The target is a BRCT domain-containing protein from the Terrabacteria group.

Target sequence: MSSLLGRRSGTDAKTRRGGDTTAAGPGAAPGGWRFTLKGSPRHYDDVREIIEAGGGTVYFGEALTYERGAGVALWRVQARSFEWLPRLYEWWAEAERVEPIISDFHLYLPSNLKYAALTLRQTPPAEVEAFIRTNAPTDAIPVG

Starting minibinder: MSVPEELLKFIEEQLKKLDETRRRVFLRFVGLLIEQAFEEAEFYGPPTEEQKRNVADFLKKELEELVELFLRAR

Predicted complex (target, then binder):
């Protein structure tokens, strides 16, 4: 449970460095697209593993439960590529075959857009990718 | 950095629908979403009143749907 979250990174806790840089110099590699995924806490670690195996970084996440298997989880993701996305859909389809009902996933984007939320059950993976590429910020998340 | 008073009142109204254990989860989730929304605006300077309203309207919609889910699930 908490030990799986502790394996995410071995870095120090000092993270208050952001906000003092403007543009990166020429030739800086892009940090990827940034967004938040919301879903069931029941499969919290599986979802993280899929994202991280397929071109994403979960730089923050939390599973919040009020009963066994019930609640909400979120994953804050910076994705350099989208191999994780069709894998998430494949895993989700197989998981629903074993467990008939799994909570939908919602995708949230940063606030400088009006509001930008998708539900993944109603949206094919190619459209989710296009939505992220079009609307999500691409800045690296500075960690000082 | 301040949360609009209208959003705080809306959150209080939603809390009345939930028992204590669901309230705790709801409040933590609300905190995480508010932190994200306003922290990101900080890169561009203090948010304008229009930006604060847009974020508040988004949060109201998402939080209302979350409460509905919590009430239906058990």
């Amino acid at each position: 449970m908490s030990s799986l979250l502790g394996r995410r990174s071995g870095t120090d806790a000092k993270t208050r460095r952001g906000g003092d840089t403007t543009a990166a110099g020429p030739g800086a590699a892009p940090g990827g697209w940034r967004f938040t995924l919301k879903g069931s806490p029941r499969h919290y670690d599986d979802v993280r593993e899929i994202i991280e195996a397929g071109g994403g970084t979960v730089y923050f996440g939390e599973a919040l439960t009020y009963e066994r298997g019930a609640g909400v989880a979120l994953w804050r993701v910076q994705a350099r590529s989208f191999e994780w996305l069709p894998r998430l859909y494949e895993w989700w389809a197989e998981a629903e075959r074993v467990e008939p009902i799994i909570s939908d996933f919602h995708l949230y984007l940063p606030s400088n857009l009006k509001y930008a939320a998708l539900t993944l059950r109603q949206t094919p993976p190619a459209e989710v990718e296009a939505f992220i590429r079009t609307n999500a910020p691409t800045d690296a998340i500075p960690v000082g | 950095m301040s949360v609009p008073e209208e959003l705080l009142k809306f959150i209080e109204e939603q809390l009345k629908k939930l028992d204590e254990t669901r309230r705790r989860v709801f409040l933590r989730f609300v905190g995480l979403l508010i932190e994200q929304a306003f922290e990101e605006a900080e890169f561009y300077g203090p948010p304008t009143e229009e930006q604060k309203r847009n974020v508040a309207d988004f949060l109201k919609k998402e939080l209302e749907e979350l409460v509905e889910l919590f009430l239906r699930a058990r």

All structures and binding changes described here are computational predictions, not experimental observations.

Round 1 applied Glu40Asp + Glu42Trp to helix 2 of the starting design, the first template. Glu40 formed a salt bridge with target Arg34 and rested on target Pro110, while Glu42 had no steady partner. The predicted effect was positive, and the variant became the template. The shorter Asp40 kept Pro110 but lost the bridge, and Trp42 made no lasting contact, so the contacts do not explain the gain.

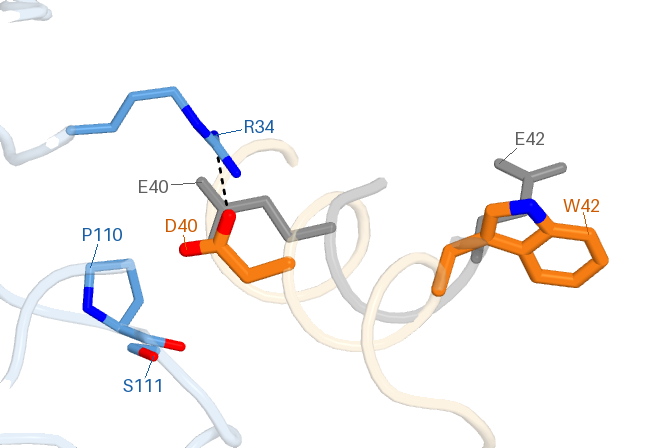
Glu40Asp + Glu42Trp near target Arg34, Pro110 and Ser111, with old side chains gray, new ones orange and target residues blue. Each close-up shows one of several predicted models, with close polar atoms joined by dashes; a bond that most other predictions lack is treated as absent in the text.

Round 2 tried Tyr44Asn + Gln51Glu + Phe58Arg. Tyr44, on helix 2, lay against target Ser111 and Pro137. On helix 3, Gln51 grazed target Asn112 and Leu113, and Phe58 sat against target Tyr108 and Tyr115. The predicted effect was strongly negative, with no reliable bound arrangement. Trading two aromatic rings for polar side chains probably removed useful packing.

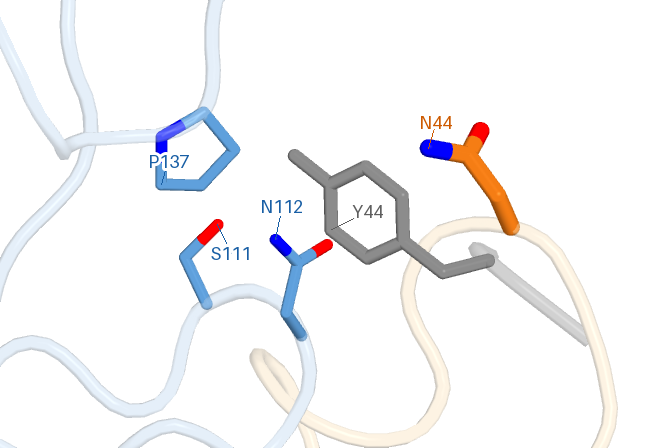
Tyr44Asn overlaid on the template's pose, with target Ser111, Asn112 and Pro137.

In round 3, Leu32Trp + Tyr44Phe changed that same tyrosine and a helix 2 leucine, which touched target Phe60 and Glu62 and made a backbone hydrogen bond to target Arg76. The pair had a large negative predicted effect. Trp32 hydrogen-bonded to target Glu62 and spread across target Leu64, Val72, Ala73 and Leu74, while Phe44 lost steady contact. Tryptophan may be too bulky here, though the missing tyrosine hydroxyl could also matter.

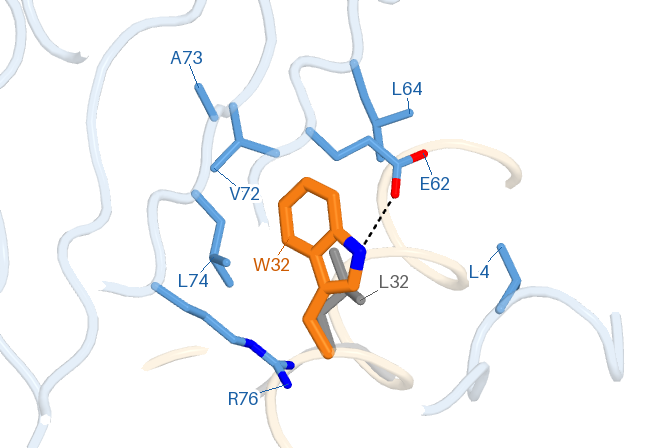
Leu32Trp among target Glu62, Leu64, Val72 and Leu74.

Round 4 combined Phe29Ala + Leu32Phe + Asp40Val along helix 2. Phe29 nestled against target Lys38, Val72 and Leu74, Leu32 against target Phe60 and Glu62, and Asp40 against target Pro110. The predicted effect was sharply negative. The binder could not be placed with confidence, perhaps because alanine left a hollow over the target's strands while position 32 grew more crowded.

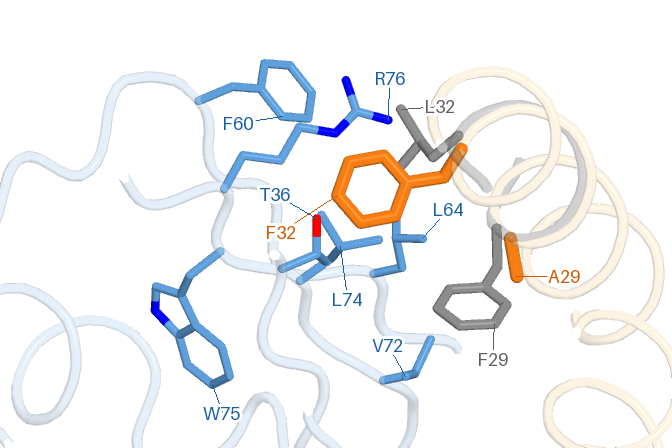
Phe29Ala + Leu32Phe overlaid on the template's pose, with target Phe60, Val72 and Leu74.

Gln51Met + Leu69Val + Arg74Tyr followed in round 5. Gln51 brushed target Asn112 and Leu113, Leu69 on helix 3 skimmed target Tyr66, Gly71 and Ser103, and the terminal Arg74 just reached target Glu67. The predicted effect was strongly negative, and no dependable complex emerged. Such light contacts do not readily account for so large a loss.

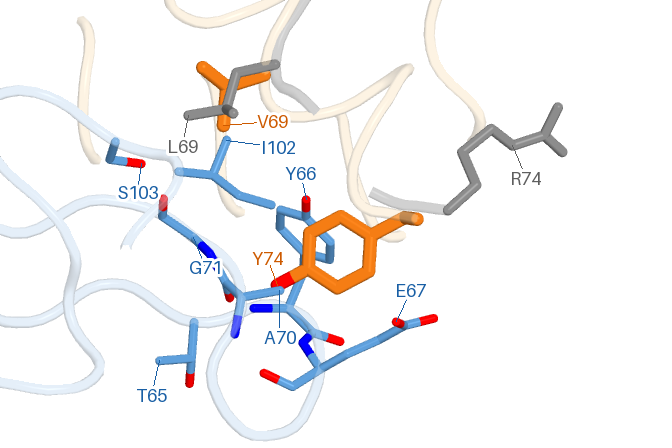
Leu69Val + Arg74Tyr overlaid on the template's pose, with target Tyr66, Glu67 and Ser103.

Round 6 made Arg22Gln + Gln51Asn + Leu69Ala, changing two of those lightly touching residues along with Arg22 on helix 2, which lay on target Tyr66 and formed a salt bridge with target Glu67. A large negative effect was predicted. The binder shifted, Asn51 only grazed target Asn112, and Ala69 lost contact. Gln22 kept Tyr66 but lacked the charge for the bridge, a likely part of the cost.

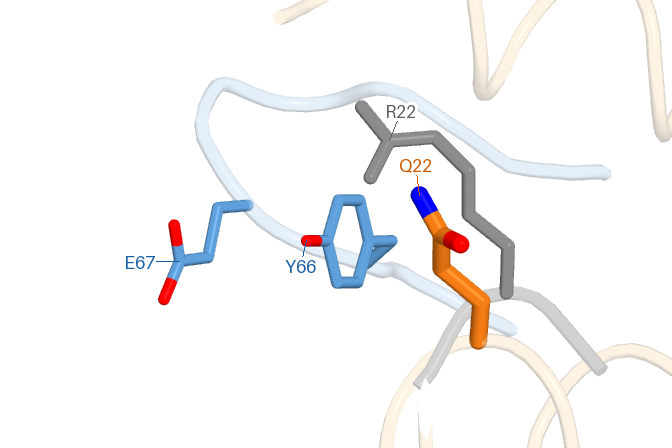
Arg22Gln beside target Tyr66 and Glu67.

In round 7 the swaps were Glu35Asp + Gln51Asp. Glu35, on helix 2, lightly touched target Arg76, as Gln51 did target Asn112 and Leu113. The predicted effect was heavily negative. Asp35 still grazed Arg76, but Asp51 had no steady partner, and binder Glu62 lost a hydrogen bond to target His106. Glutamine's reach and neutral amide may suit the target loop better than a short acid does.

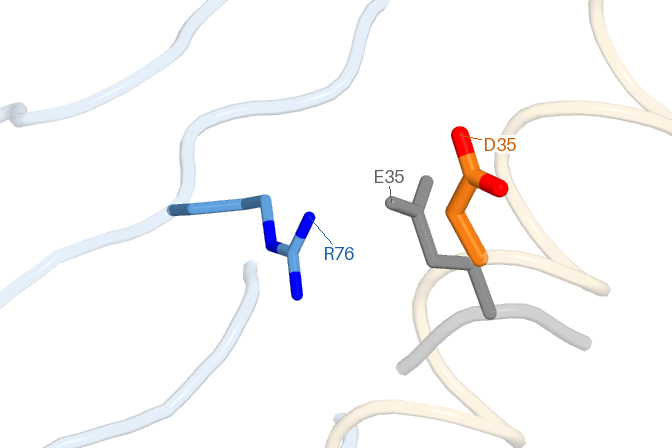
Glu35Asp beside target Arg76.

Round 8 put Thr21Ser + Arg22Glu + Gly31Lys into helix 2. Thr21 and Arg22 both leaned on target Tyr66, Arg22 also paired with target Glu67, and Gly31 had no regular contact. The predicted effect was negative by a wide margin. In a shifted pose, Ser21 met target Glu67, Glu22 paired with target Arg68, and Lys31 stayed free. The new salt bridge apparently could not make up for leaving Tyr66 and losing the original charge pair.

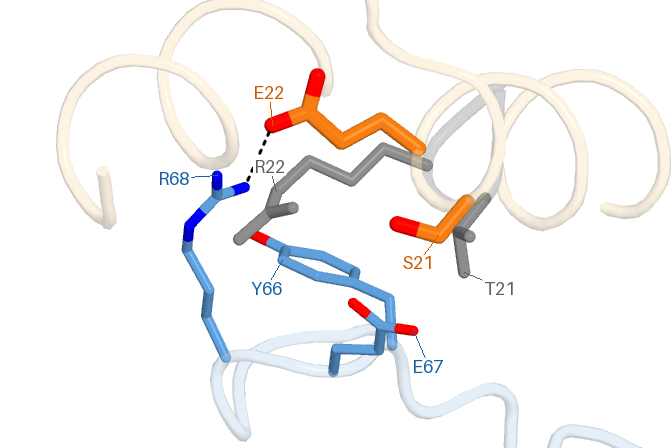
Thr21Ser + Arg22Glu with target Tyr66, Glu67 and Arg68.

Round 9 tested Phe38Glu + Trp42Glu + Leu63Gly, at positions on helices 2 and 3 with no steady target contact. The predicted effect was positive, making this the template, with position 42 back to glutamate. The new residues did not engage the target either, but the pose shifted. Binder Asp40 gained a hydrogen bond to target Tyr115, and binder Tyr44 bonded to the backbone of target Asn112 and settled against target Leu113. The benefit was probably indirect, through how the helices sat.

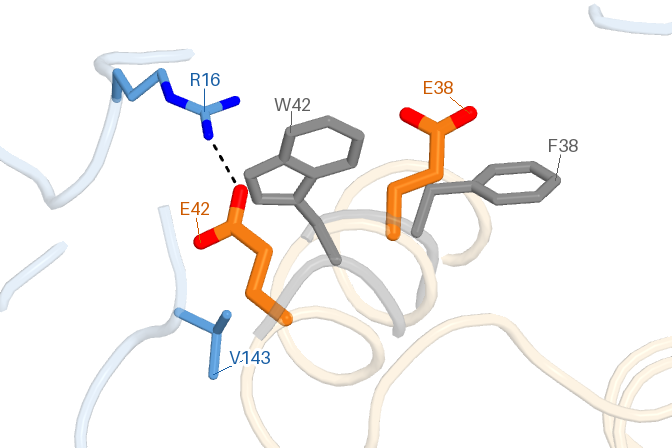
Phe38Glu + Trp42Glu with target Arg16 and Val143, the old binder overlaid on the new pose.

Round 10 brought Arg28Ala + Phe43Glu to helix 2. Arg28 lay along target Glu62 and Leu64, forming a salt bridge with the former, and Phe43 pressed on target Arg34 and Pro142. The predicted effect was strongly negative, leaving no trustworthy pose. Alanine supplies neither arginine's charge nor its reach, and glutamate is a poor substitute for a nonpolar ring, so either swap could be responsible.

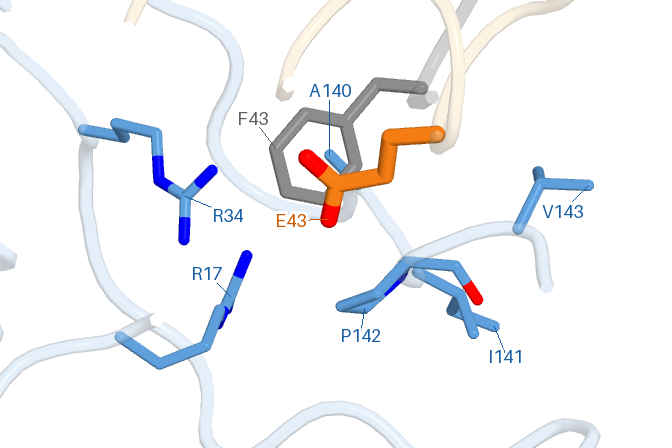
Phe43Glu overlaid on the template's pose, with target Arg34, Ile141 and Pro142.

Round 11 paired Arg22Glu + Phe43Ile. The arginine had held target Tyr66 and Glu67, and the phenylalanine target Arg34 and Pro142. Together the swaps had a negative predicted effect. Glu22 touched and hydrogen-bonded to Tyr66 without a salt bridge, Ile43 only brushed Arg34, and binder Tyr44 lost target Asn112 and Leu113 as the pose moved. Placing an acid near target Glu67 is a plausible cause.

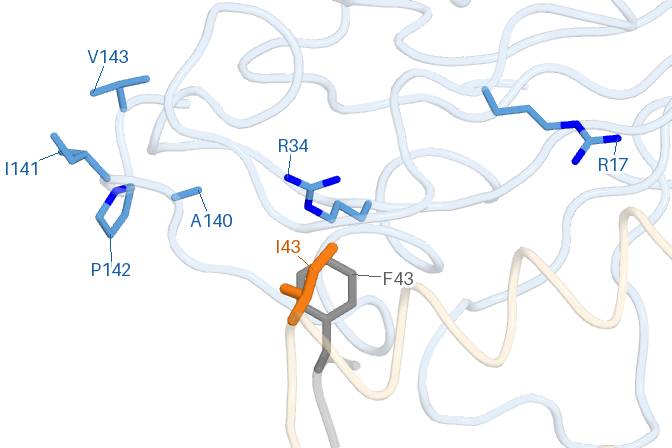
Phe43Ile near target Arg34, Ile141 and Pro142.

Leu33Glu + Glu62Arg came in round 12. Leu33, on helix 2, touched target Leu74 and Tyr108. The binder's Glu62, on helix 3, formed a salt bridge with target Lys38 and a hydrogen bond with target Tyr108. The predicted effect was large and negative. The binder moved, with Glu33 taking over Lys38 and Arg62 bonding to target His106. A charge at position 33 probably fits the nonpolar patch poorly, and arginine cannot replace an acid opposite lysine.

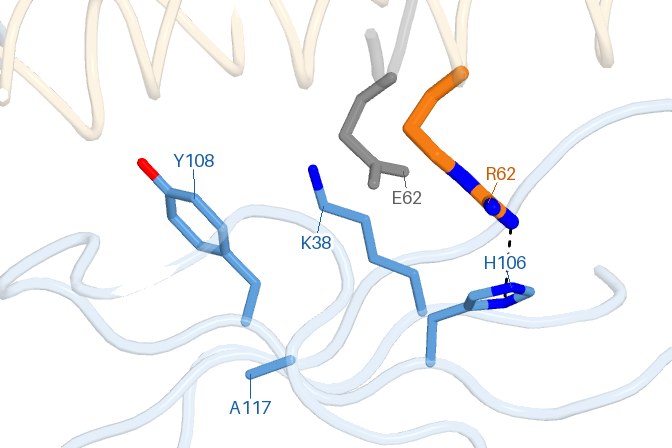
Glu62Arg with target Lys38, His106 and Tyr108.

Round 13 tried Phe58Asp + Leu69Glu + Arg74Met. Phe58 rested on target Tyr108 and Tyr115, Leu69 skimmed target Gly71 and Ile102, and Arg74 had no steady partner. The effect was predicted to be negative. In a shifted pose, Asp58 kept Tyr115 and bonded to the backbone of target Ala116, Glu69 bonded to target Ser103, and Met74 stayed free. These hydrogen bonds seemingly did not repay the loss of a ring spanning both tyrosines.

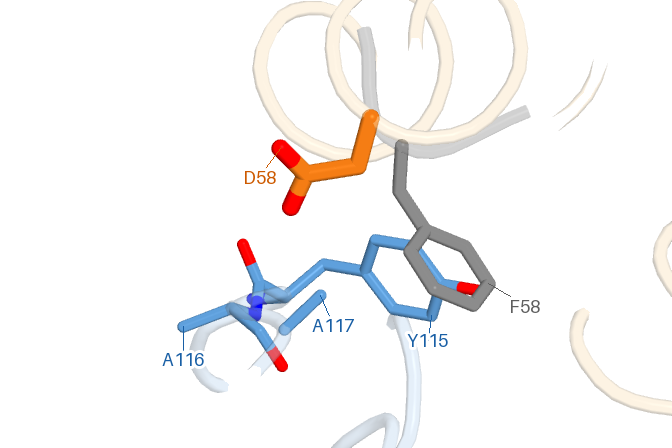
Phe58Asp with target Tyr115, Ala116 and Ala117, the old binder overlaid on the new pose.

Round 14 introduced Leu27Ala + Leu32Val + Glu65Asp. On helix 2, Leu27 made no lasting contact and Leu32 met target Phe60, Glu62, Leu74 and Arg76. On helix 3, Glu65 grazed target Lys38 and His106. The predicted effect was strongly negative. Val32 retained only Phe60 and Leu74, and neither Ala27 nor Asp65 engaged the target. With rounds 3 and 4, this suggests that leucine's size suits position 32, although it was never changed alone.

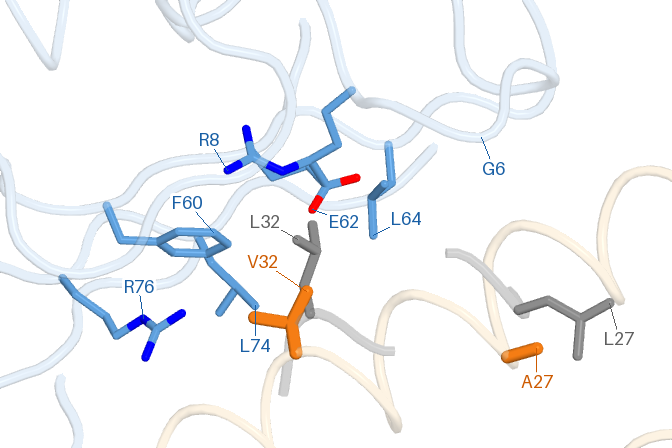
Leu27Ala + Leu32Val with target Phe60, Glu62, Leu74 and Arg76.

In round 15, Ile11Tyr + Val25Ile changed a helix 1 residue with no steady contact and a helix 2 valine seated on target Leu64 and Tyr66. A large negative effect was predicted. Tyr11 stayed free and Ile25 added target Thr65, but the pose shifted and binder Leu32, Gln36 and Tyr44 each lost a contact. The extra bulk may have levered helix 2 aside, or Tyr11 may have disturbed the binder's fold.

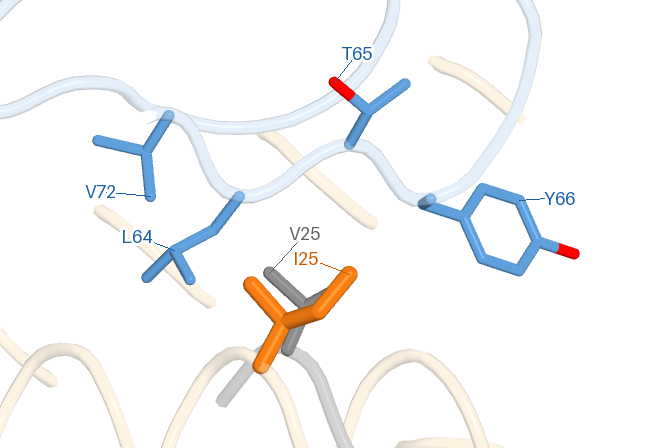
Val25Ile against target Leu64, Thr65 and Tyr66.

Round 16 made Pro4Ala + Leu66Phe + Leu69Lys. Pro4, on helix 1, brushed target Leu4. On helix 3, Leu66 sat on target Val72 and Leu69 skimmed target Gly71 and Ile102. The predicted effect was about neutral, and the template stayed. Phe66 lay on target Tyr66, while Ala4 and Lys69 grazed target Leu5 and Ser103, respectively. Binder Phe70 lost its own contact with Tyr66, so gains and losses may have cancelled.

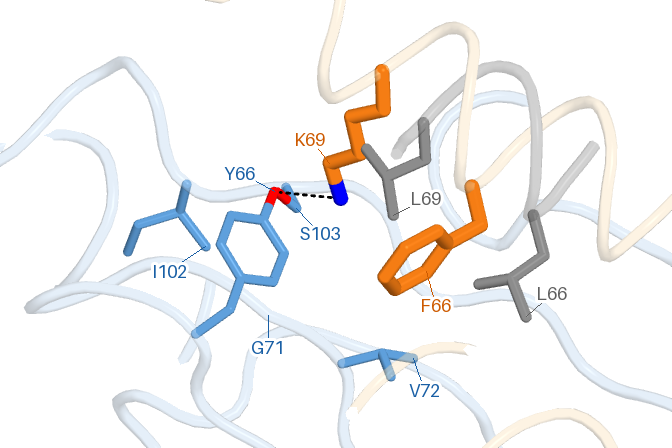
Leu66Phe + Leu69Lys near target Tyr66, Val72 and Ser103.

Round 17 tested Leu8Tyr + Val55Asp. Leu8, on helix 1, had no regular target contact, and Val55, on helix 3, leaned on target Tyr115. The predicted effect came out negative. Tyr8 found no partner, Asp55 only grazed target Ser111, and binder Gln36 and Asp40 lost Tyr115 as the pose moved. A nonpolar side chain probably suits this spot better than an acid.

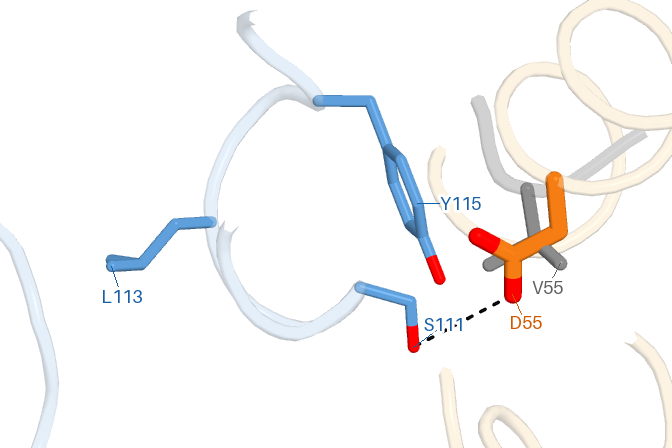
Val55Asp with target Ser111, Leu113 and Tyr115.

Round 18 combined Phe43Ile + Phe70Ile. Phe43 touched target Arg34 and Pro142, and Phe70, on helix 3, touched target Tyr66. The predicted effect was positive, and both swaps entered the template. Ile43 lay against target Pro137 and Ile141, while Ile70 kept Tyr66. Isoleucine may fit that nonpolar loop patch well, but it did not settle there in round 11, so any benefit seems to depend on the accompanying swap.

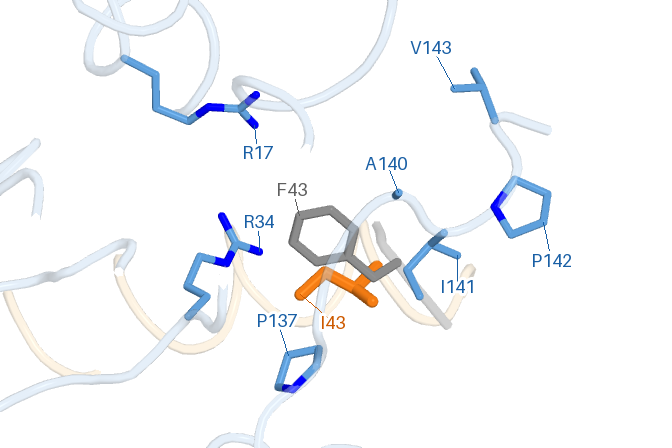
Phe43Ile with target Arg34, Pro137 and Ile141.

Round 19 tried Arg28Tyr + Tyr44Phe + Gln51Met. Arg28 paired with target Glu62 and lay on target Leu64. Tyr44 hydrogen-bonded to the backbone of target Pro110 and Asn112, Gln51 also bonded to Asn112, and both touched target Leu113. The predicted effect was strongly negative, with no credible placement of the binder. The swaps removed a charge, a hydroxyl and an amide, probably sacrificing the polar bonds those groups made.

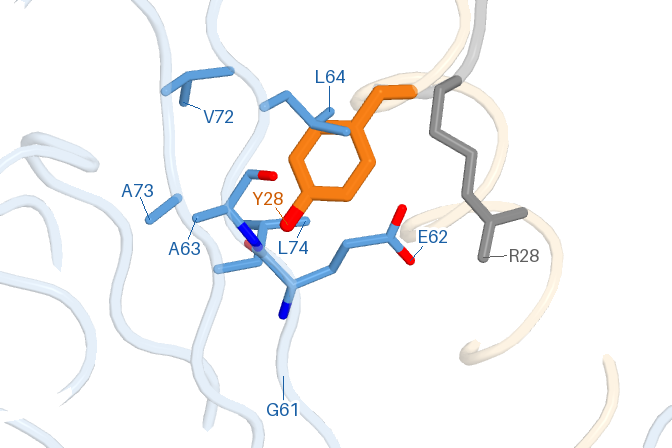
Arg28Tyr overlaid on the template's pose, with target Glu62, Leu64 and Leu74.

The best design was the round 18 variant: MSVPEELLKFIEEQLKKLDETRRRVFLRFVGLLIEQAEEDAEIYGPPTEEQKRNVADFLKKEGEELVELILRAR

It differed from the start by Phe38Glu + Glu40Asp + Phe43Ile + Leu63Gly + Phe70Ile. Its predicted binding was far better than the starting design's, and its interface was modelled with confidence.

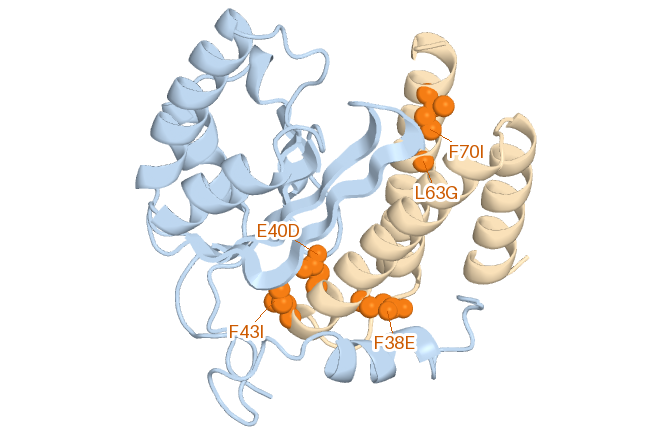
The final complex, with the target pale blue, the binder pale orange and side chains that differ from the start as orange spheres.

Against this target, the predictions favor a binder that lays nonpolar side chains from helices 2 and 3 across the strands. Binder Val25, Phe29, Leu32, Leu33 and Leu66 covered the surface around target Phe60, Leu64, Val72 and Leu74, while binder Thr21 and Ile70 met target Tyr66. The preferred designs also kept an aromatic ring at position 58 against target Tyr108 and Tyr115, and nonpolar residues at 43 and 55 against the target's loops.

Around that core, the predictions favor matched charges and hydrogen bonds. Binder Arg22 and Arg28 paired with target Glu67 and Glu62, binder Glu62 paired with target Lys38, and in the final model the binder's acids at 35, 39 and 40 engaged target Arg34 and Arg76 between them. Binder Gln36 bonded to target Thr36, and binder Tyr44 and Gln51 held the loop around target Asn112.

Because the swaps came in groups, the lesson for any one position is an inference. Still, the predictions argue against resizing binder positions 25, 29 and 32, removing or reversing the charges at 22, 28 and 62, placing charges at 33, 43, 55 or 58, and giving up Tyr44 or Gln51.